# Nanobody variants against a NifU C-terminal domain protein

The target was the NIF system FeS cluster assembly NifU C-terminal domain-containing protein from the Patescibacteria group.

Target sequence: MDKSSEISKIKEILAQTEPYVVGHGGHLEFVSWQPESGVVEVKLEGACETCVLSEITIKFGLAEALQKQLPQVKEVKAWR

Starting nanobody, numbered sequentially rather than by an antibody scheme: EVQLVESGGGLVQPGGSLTLSCAASGSTDSIVIMAWYRQAPGKKRELVAGITSSDRRFYMDSVKGRFTISRDNAKNSVYLQMNSLRAEDTAVYYCTALAFDPTYGLMGQYWGQGTLVTVSS

The two are predicted to dock like this:
Amino acid sequence: MDKSSEISKIKEILAQTEPYVVGHGGHLEFVSWQPESGVVEVKLEGACETCVLSEITIKFGLAEALQKQLPQVKEVKAWR
Amino acid sequence: EVQLVESGGGLVQPGGSLTLSCAASGSTDSIVIMAWYRQAPGKKRELVAGITSSDRRFYMDSVKGRFTISRDNAKNSVYLQMNSLRAEDTAVYYCTALAFDPTYGLMGQYWGQGTLVTVSS
């Protein structure tokens, strides 16, 4: 799978998480995919810092969901 | 859908130990994280510890070295071993599961009812 196809798959999976994120007052946006390091970067916007949707849920939950379909993903970094 | 049942809370003296249990049922194959949160009176709910489906464990700083999370896949259960308990560990402890089902494009977070841990002299 080439980098462009990997980005499309990552965006598809992120879109599947969007209803959960929007339901907690947030928005996730794809930022980058670095296949050499296995790092996906996303931006979390609009969410309350004290909401149930935590950095841990985004960081580790998205990583696990992505890895199930794209095993080369090693880490998700979330920016505010 | 996922159901979570906590157990193991109680009253313990400072320096004591407790083991909390959380049994998951329902669509457990879709679980990607199981974790413990706690809420003390008048405070916001905070993450205590968690474990991923790939066996990665994480802890809040104040419990590192004192609390250990573990999982039994055959029982669909997670355990929180709490040692060297302090008064500030007094809280209702909640089990939570984050599930992701790519077939239906759904992500959801599920909560148990909570179990009370009281650390008092």

All structures, and every verdict on whether a mutation helped, hurt or preserved binding, were computed rather than measured.

## Variant 1

With V32->I/I33->V/P102->V, predicted binding appeared enhanced. In CDR1, the longer I32 kept target E64 and reached G61, while the shorter V33 kept target F60 and traded G61 for I56. In CDR3, V102 made a backbone hydrogen bond to target Q16, which proline, lacking an amide hydrogen, had only grazed. Binder S53 added a backbone hydrogen bond to target E64. The mutations shared the credit and entered the running best together.

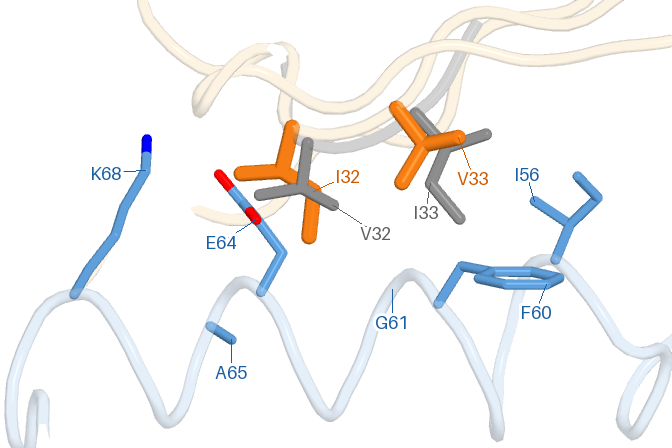
V32->I/I33->V (old side chains gray, new orange) with target I56, F60, G61, E64, A65 and K68 (blue). Only one of the repeated predictions is pictured each time, with dashes for its possible hydrogen bonds; the text follows the consensus of the predictions, so the two can differ.

## Variant 2

Mutation L106->A, against the running best: predicted equivalent. This CDR3 leucine had rested on target T17 and Y20 and shared a main-chain hydrogen bond with Q16. Alanine kept no lasting contact, and binder S53 lost its backbone bond to target E64. These interactions seemed dispensable, but L106 stayed.

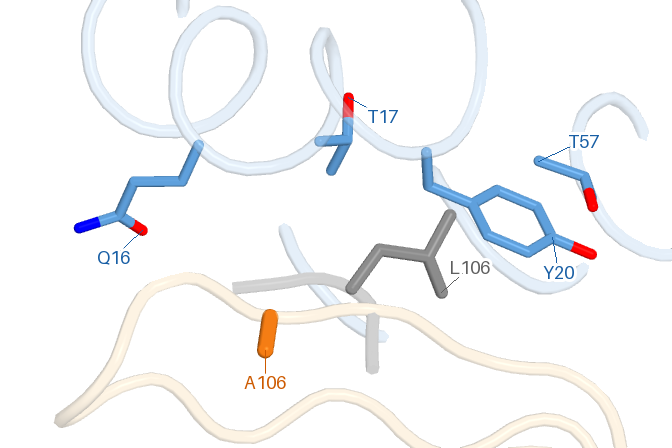
L106->A with target Q16, T17, Y20 and T57.

## Variant 3

The binder received G108->A, and the computed outcome was essentially no change. Glycine and alanine alike only brushed target Y20 from CDR3, so the added methyl probably had little to bury. It was not kept.

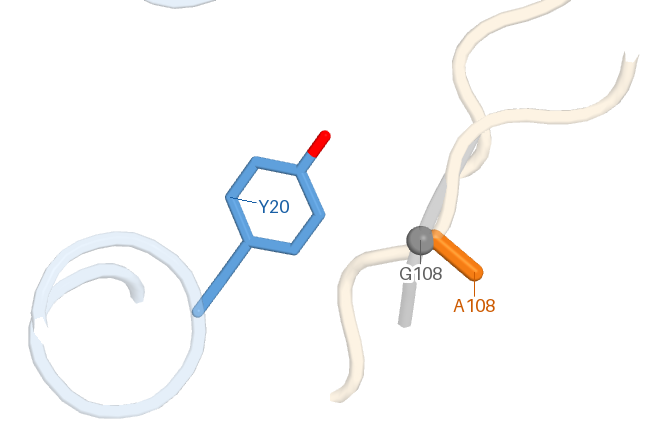
G108->A beside target Y20.

## Variant 4

The predicted affinity of S53->E/L106->Y came out about even with the running best, which stood. In CDR2, E53 replaced serine's hydrogen bonds to target E64 and K68 with a salt bridge to K68, perhaps offset by repulsion from E64. Binder Y106 lost leucine's contacts, while F100 reached target I13.

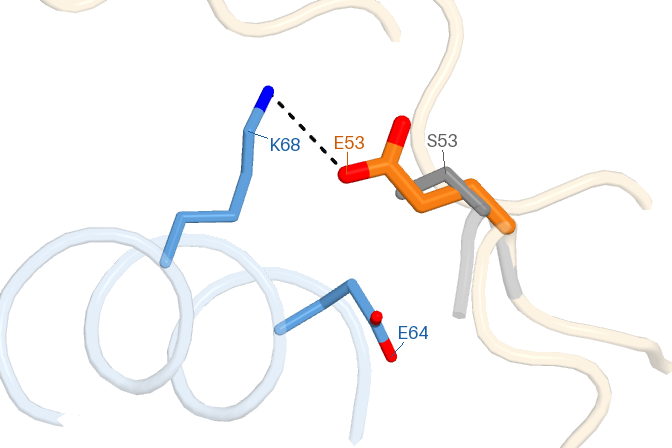
S53->E with target E64 and K68.

## Variant 5

Binding after Q109->V: improved, by prediction. The CDR3 glutamine had skimmed target Y20, I56 and T57, whereas valine settled against Y20 and L53, plausibly suiting their nonpolar surfaces. Binder I32 also gained target A65, and binder L47 gained target F60. This became the running best.

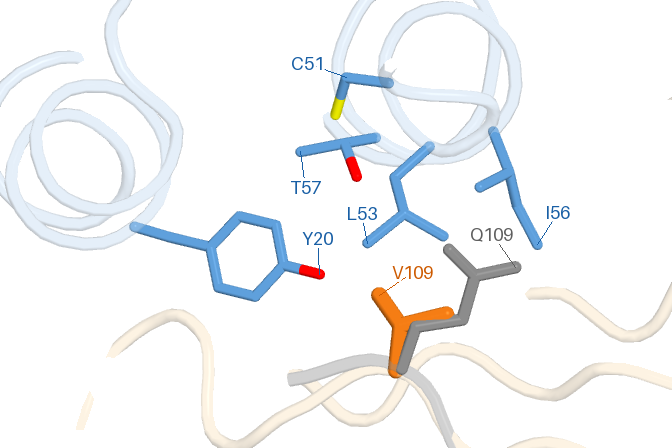
Q109->V with target Y20, C51, L53, I56 and T57.

## Variant 6

In the presence of V33->I/F58->A/V109->Q, modelled binding appeared greatly diminished. Binder V33, F58 and V109 had lain against target I56, F60 and Y20/L53, respectively; the variant could not be placed reliably. Since I33 and Q109 were tolerated in the starting design, losing the CDR2 aromatic ring was the leading suspect, though untested alone.

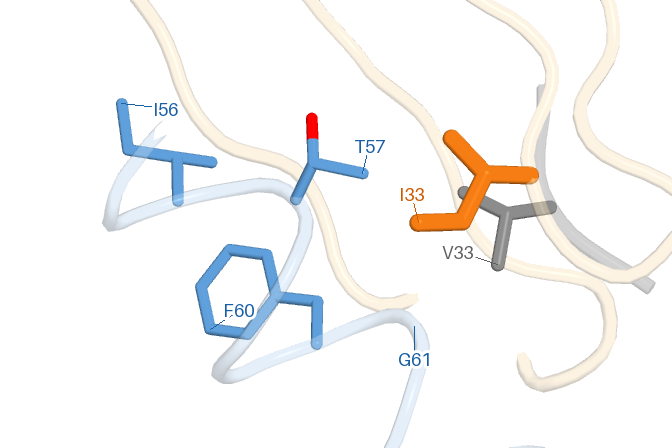
V33->I with target I56, T57, F60 and G61.

## Variant 7

Mutations F100->Y/G108->T, against the running best: predicted worse. In CDR3, tyrosine hydrogen-bonded to target Q16 and Q69 but gave up phenylalanine's contact with A65. Binder position 108 stayed disengaged. Binder I32, S53 and V102 lost interactions with target A65, K68 and Q16, respectively, which may have outweighed the new bonds.

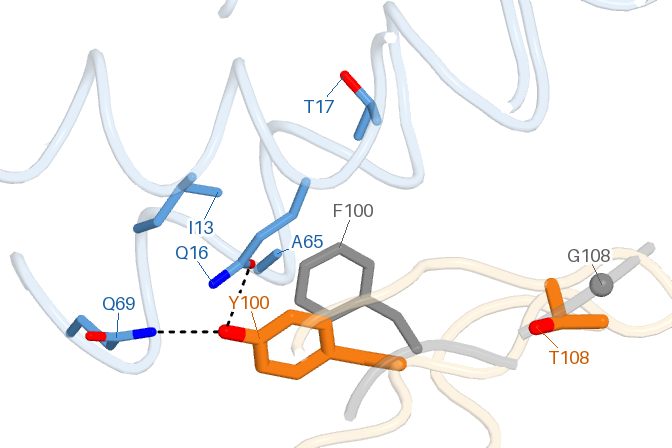
F100->Y/G108->T with target I13, Q16, T17, A65 and Q69.

## Variant 8

The binder received I32->Q/S54->R/L98->M, and predicted binding declined. Polar Q32 lost target G61 and A65, and M98 in CDR3 lost target I56. In CDR2, R54 exchanged a side-chain hydrogen bond to target E64 for one to Q67. Other CDR3 contacts rearranged. Thinner nonpolar packing was a possible cause.

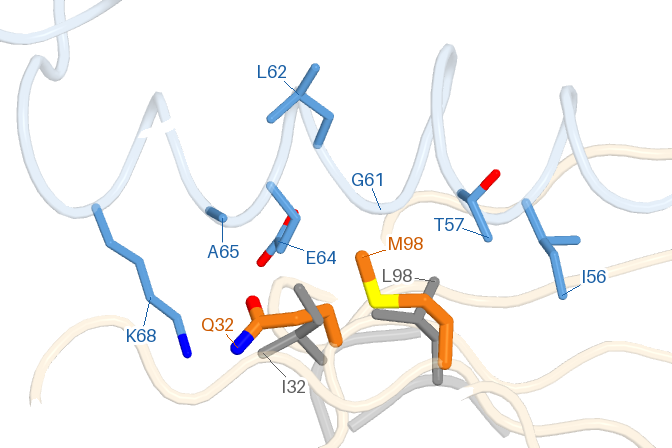
I32->Q/L98->M with target I56, T57, G61, E64 and A65.

## Variant 9

The computed affinity of T52->D/S53->N came out far behind the running best. Both original CDR2 hydroxyl residues had hydrogen-bonded to target E64, and S53 also to target K68. No dependable complex emerged. Aspartate beside that glutamate might have been repelled, although asparagine could not be cleared.

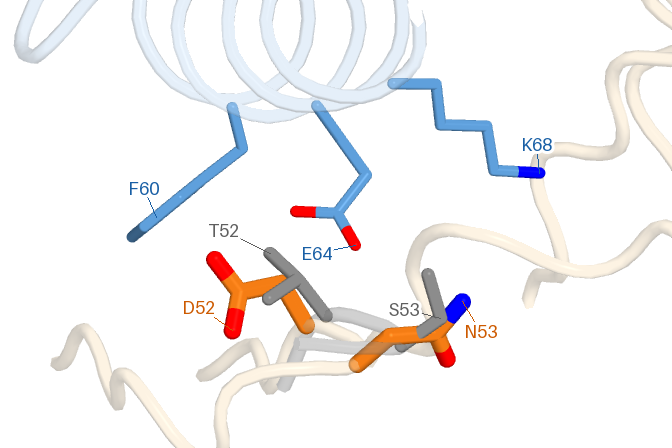
T52->D/S53->N with target F60, E64 and K68.

## Variant 10

Binding after S53->N/F100->N: sharply reduced, by prediction. The mutations removed the serine bonded to target E64 and K68 and the ring covering target Q16 and A65. The binding geometry became uncertain, and either loss could have been responsible.

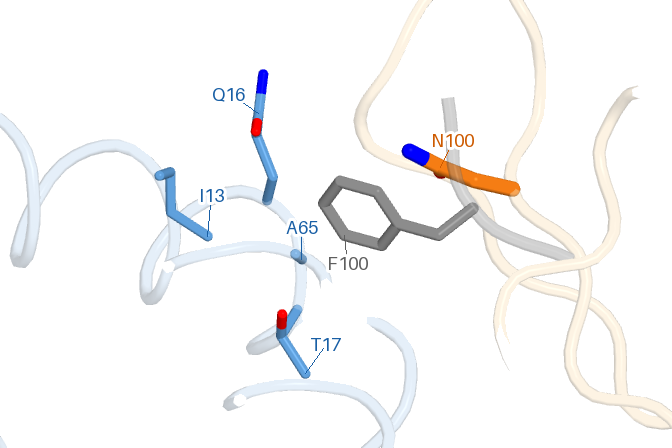
F100->N, overlaid on the earlier design's pose, with target I13, Q16, T17 and A65.

## Variant 11

With G108->T/V109->D, predicted binding appeared greatly enhanced. D109 retained valine's packing against target Y20 and L53 and added a hydrogen bond to Y20, whose hydroxyl is a natural partner for a carboxylate. T108 only grazed that tyrosine.

The binder also shifted. Its framework Y37 left the backbone of target V52, met L53 and hydrogen-bonded to the side chain and backbone of target S54. Binder I32 and V33 released target A65 and I56, respectively. The contacts pointed to D109 and the repositioning, but neither mutation was isolated. Both joined the running best.

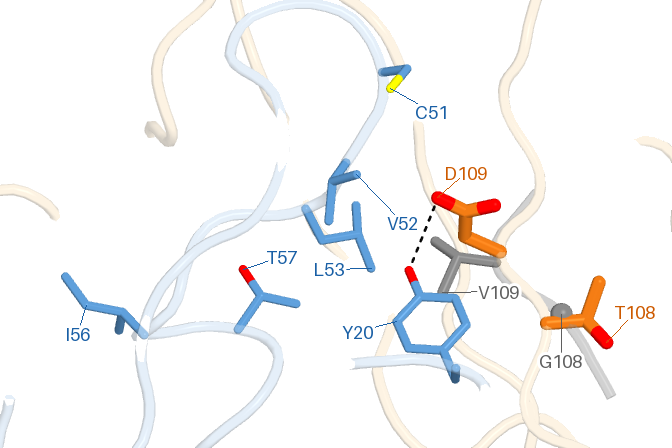
G108->T/V109->D with target Y20, C51, V52, L53, I56 and T57.

## Variant 12

Mutation F100->Y, against the running best: predicted equivalent. The ring still covered target T17 and A65, while packing against Q16 gave way to hydrogen bonds with Q16 and Q69. These may only have repaid the cost of taking the hydroxyl out of water. F100 stayed.

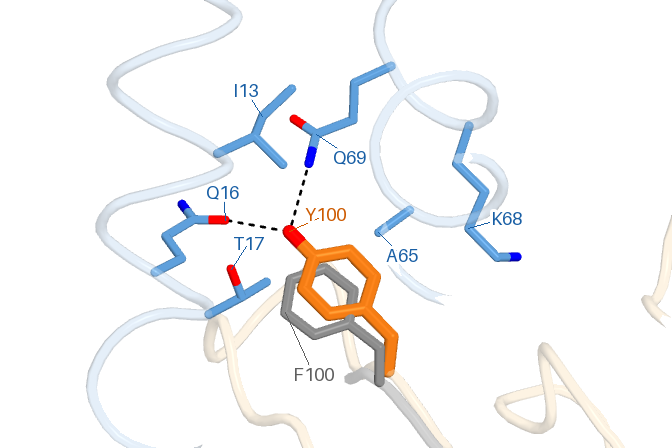
F100->Y with target Q16, T17, A65 and Q69.

## Variant 13

The binder received F100->T/M107->L/D109->L, all in CDR3, and the computed outcome was a steep decline. Small T100 lost the ring's contacts, whereas L107 preserved methionine's with target T17 and Y20. L109 could not hydrogen-bond to target Y20 and lost L53, and binder Y37 let go of target S54. The damage probably came from binder position 100, 109 or both.

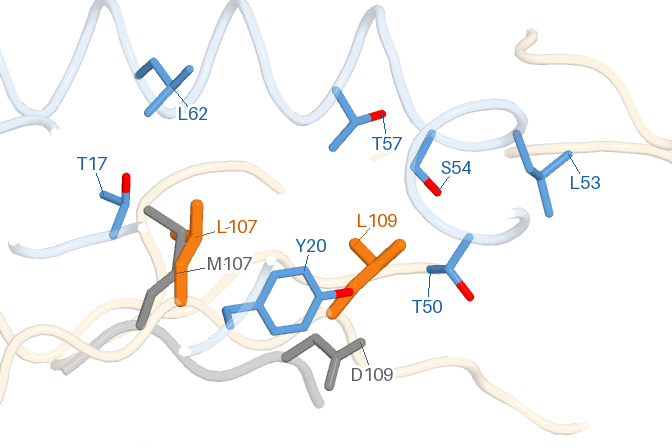
M107->L/D109->L with target T17, Y20, L53, S54 and T57.

## Variant 14

The predicted affinity of S54->K/F58->I/D109->I came out far behind the running best. Gone were the binder hydroxyl bonded to target E64, the ring spanning target I56, T57 and F60, and the carboxylate bonded to target Y20. Without a trustworthy structure, the blame could not be divided.

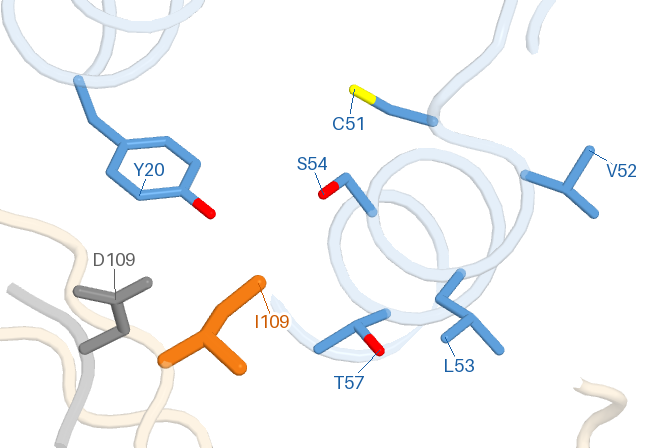
D109->I with target Y20, V52, L53, S54 and T57.

## Variant 15

Binding after S54->R/V102->S/G105->M: reduced, as modelled. R54 replaced serine's side-chain hydrogen bond to target E64 with a salt bridge and reached Q67. In CDR3, S102 remained marginal to target Q69, and M105 leaned on target Q16, which glycine had hardly reached. These apparent gains did not explain the decline.

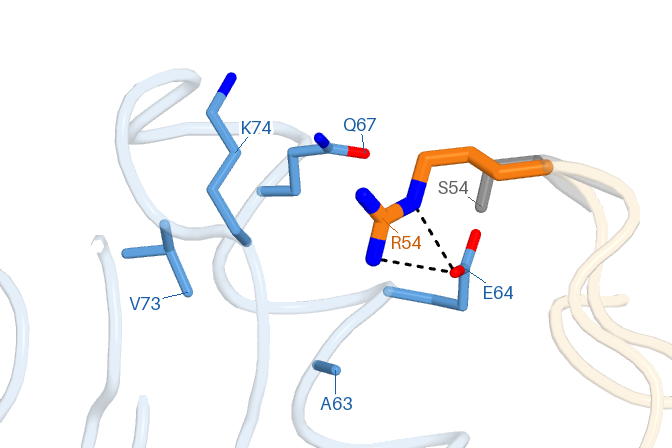
Binder S54->R with target A63, E64, Q67, V73 and K74.

## Variant 16

In the presence of V33->I/F100->Y/T103->I, predicted binding appeared diminished. I33 pressed against target T57, F60 and G61, which valine had only brushed. Y100 again bonded to target Q16 and Q69, and CDR3 position 103 stayed unengaged. Binder T96 and L98 lost target L53, so extra bulk in CDR1 may have disturbed packing elsewhere.

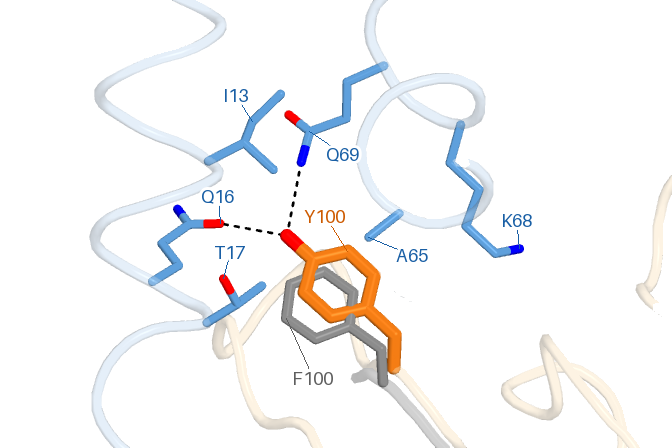
F100->Y with target I13, Q16, T17, A65, K68 and Q69.

## Variant 17

Mutations F100->Y/V102->P/M107->F, against the running best: predicted far worse. F107 spread beyond methionine's footprint onto target Q16 and A65, Y100 bonded to target Q16 and Q69 but lost T17, and P102 remained peripheral. Binder Y37 lost target S54, although binder R56 gained a salt bridge to target E64. Neighboring rings may have crowded each other and unseated the binder.

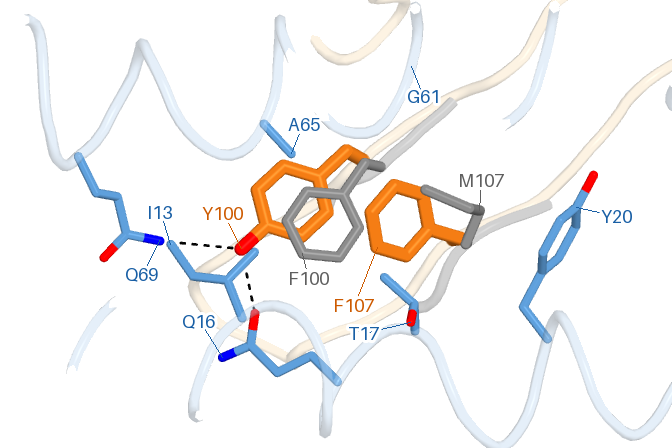
F100->Y/M107->F with target Q16, T17, Y20, A65 and Q69.

## Variant 18

The binder received S53->G/S54->R, and predicted binding was about unchanged. The serines' hydrogen bonds to target E64 disappeared, but R54 formed a salt bridge with it and lay along Q67, possibly compensating. Earlier declines with R54 therefore seemed to depend on its context. Neither mutation was kept.

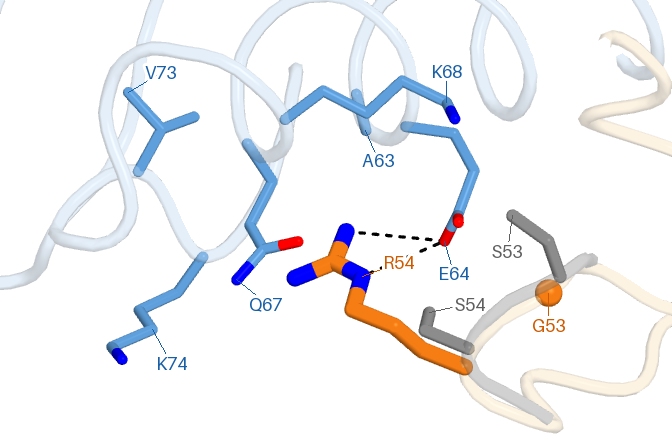
Binder S53->G/S54->R with target E64, Q67, K68 and K74.

## Variant 19

The computed affinity of L98->I/D109->F came out far behind the running best. Both original CDR3 residues had sat against target Y20 and L53, and the variant found no convincing placement. Phenylalanine could not supply aspartate's hydrogen bond, and its bulk or isoleucine's branching may also have fitted poorly.

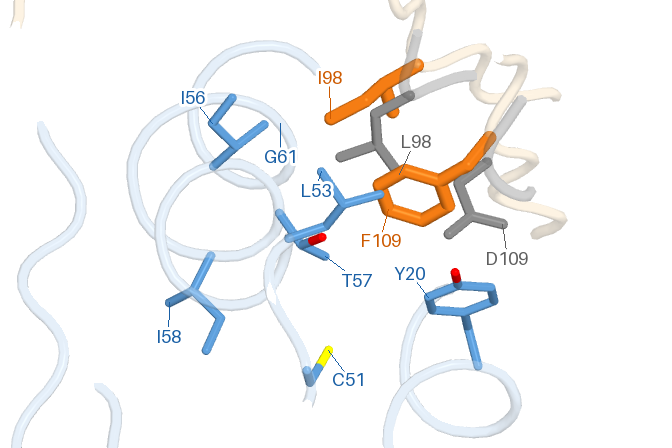
L98->I/D109->F with target Y20, L53, I56 and T57.

## Final design and what the target favors

Variant 11 was the overall best. It carried V32->I/I33->V/P102->V/G108->T/Q109->D relative to the start, and was predicted to bind far better, with a confidently modelled interface.

Final sequence: EVQLVESGGGLVQPGGSLTLSCAASGSTDSIIVMAWYRQAPGKKRELVAGITSSDRRFYMDSVKGRFTISRDNAKNSVYLQMNSLRAEDTAVYYCTALAFDVTYGLMTDYWGQGTLVTVSS

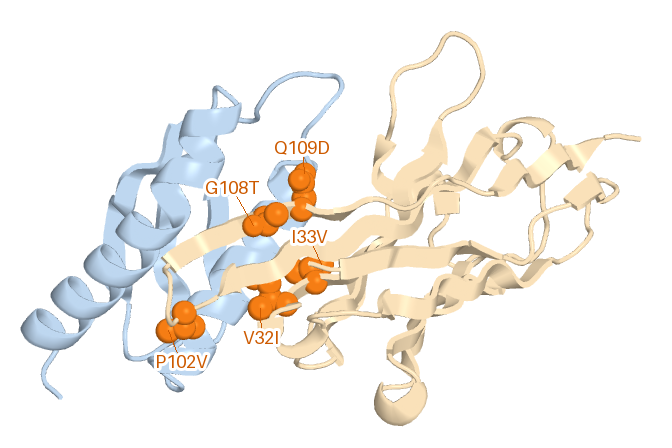
The final complex, with the target pale blue, the binder pale orange and side chains that differ from the start as orange spheres.

The predictions favored a binder that surrounds target Y20 and L53. Binder T96, L98, M107 and W111 supplied packing there, and position 109 did best as a compact hydrogen-bond acceptor, aspartate, introduced alongside T108. Nearby, framework Y37 bonded to target S54 and T57.

They also favored aromatic rings at binder 58, over target I56, T57 and F60, and at binder 100, over target Q16, T17 and A65, where tyrosine offered no gain on phenylalanine. In CDR1, aliphatic I32 and the smaller V33 were preferred, having arrived with V102 in CDR3. Target E64 was served by hydrogen-bond donors at binder 52 to 54, with G53/R54 a comparable alternative. Binder 106 tolerated both small and large side chains.

The predictions argued against removing either ring, placing an acid at binder 52 or asparagine at 53, or putting phenylalanine at 107 or a large hydrophobic residue at 109, though each warning came from combined mutations. Extra contacts alone did not reliably improve predicted binding.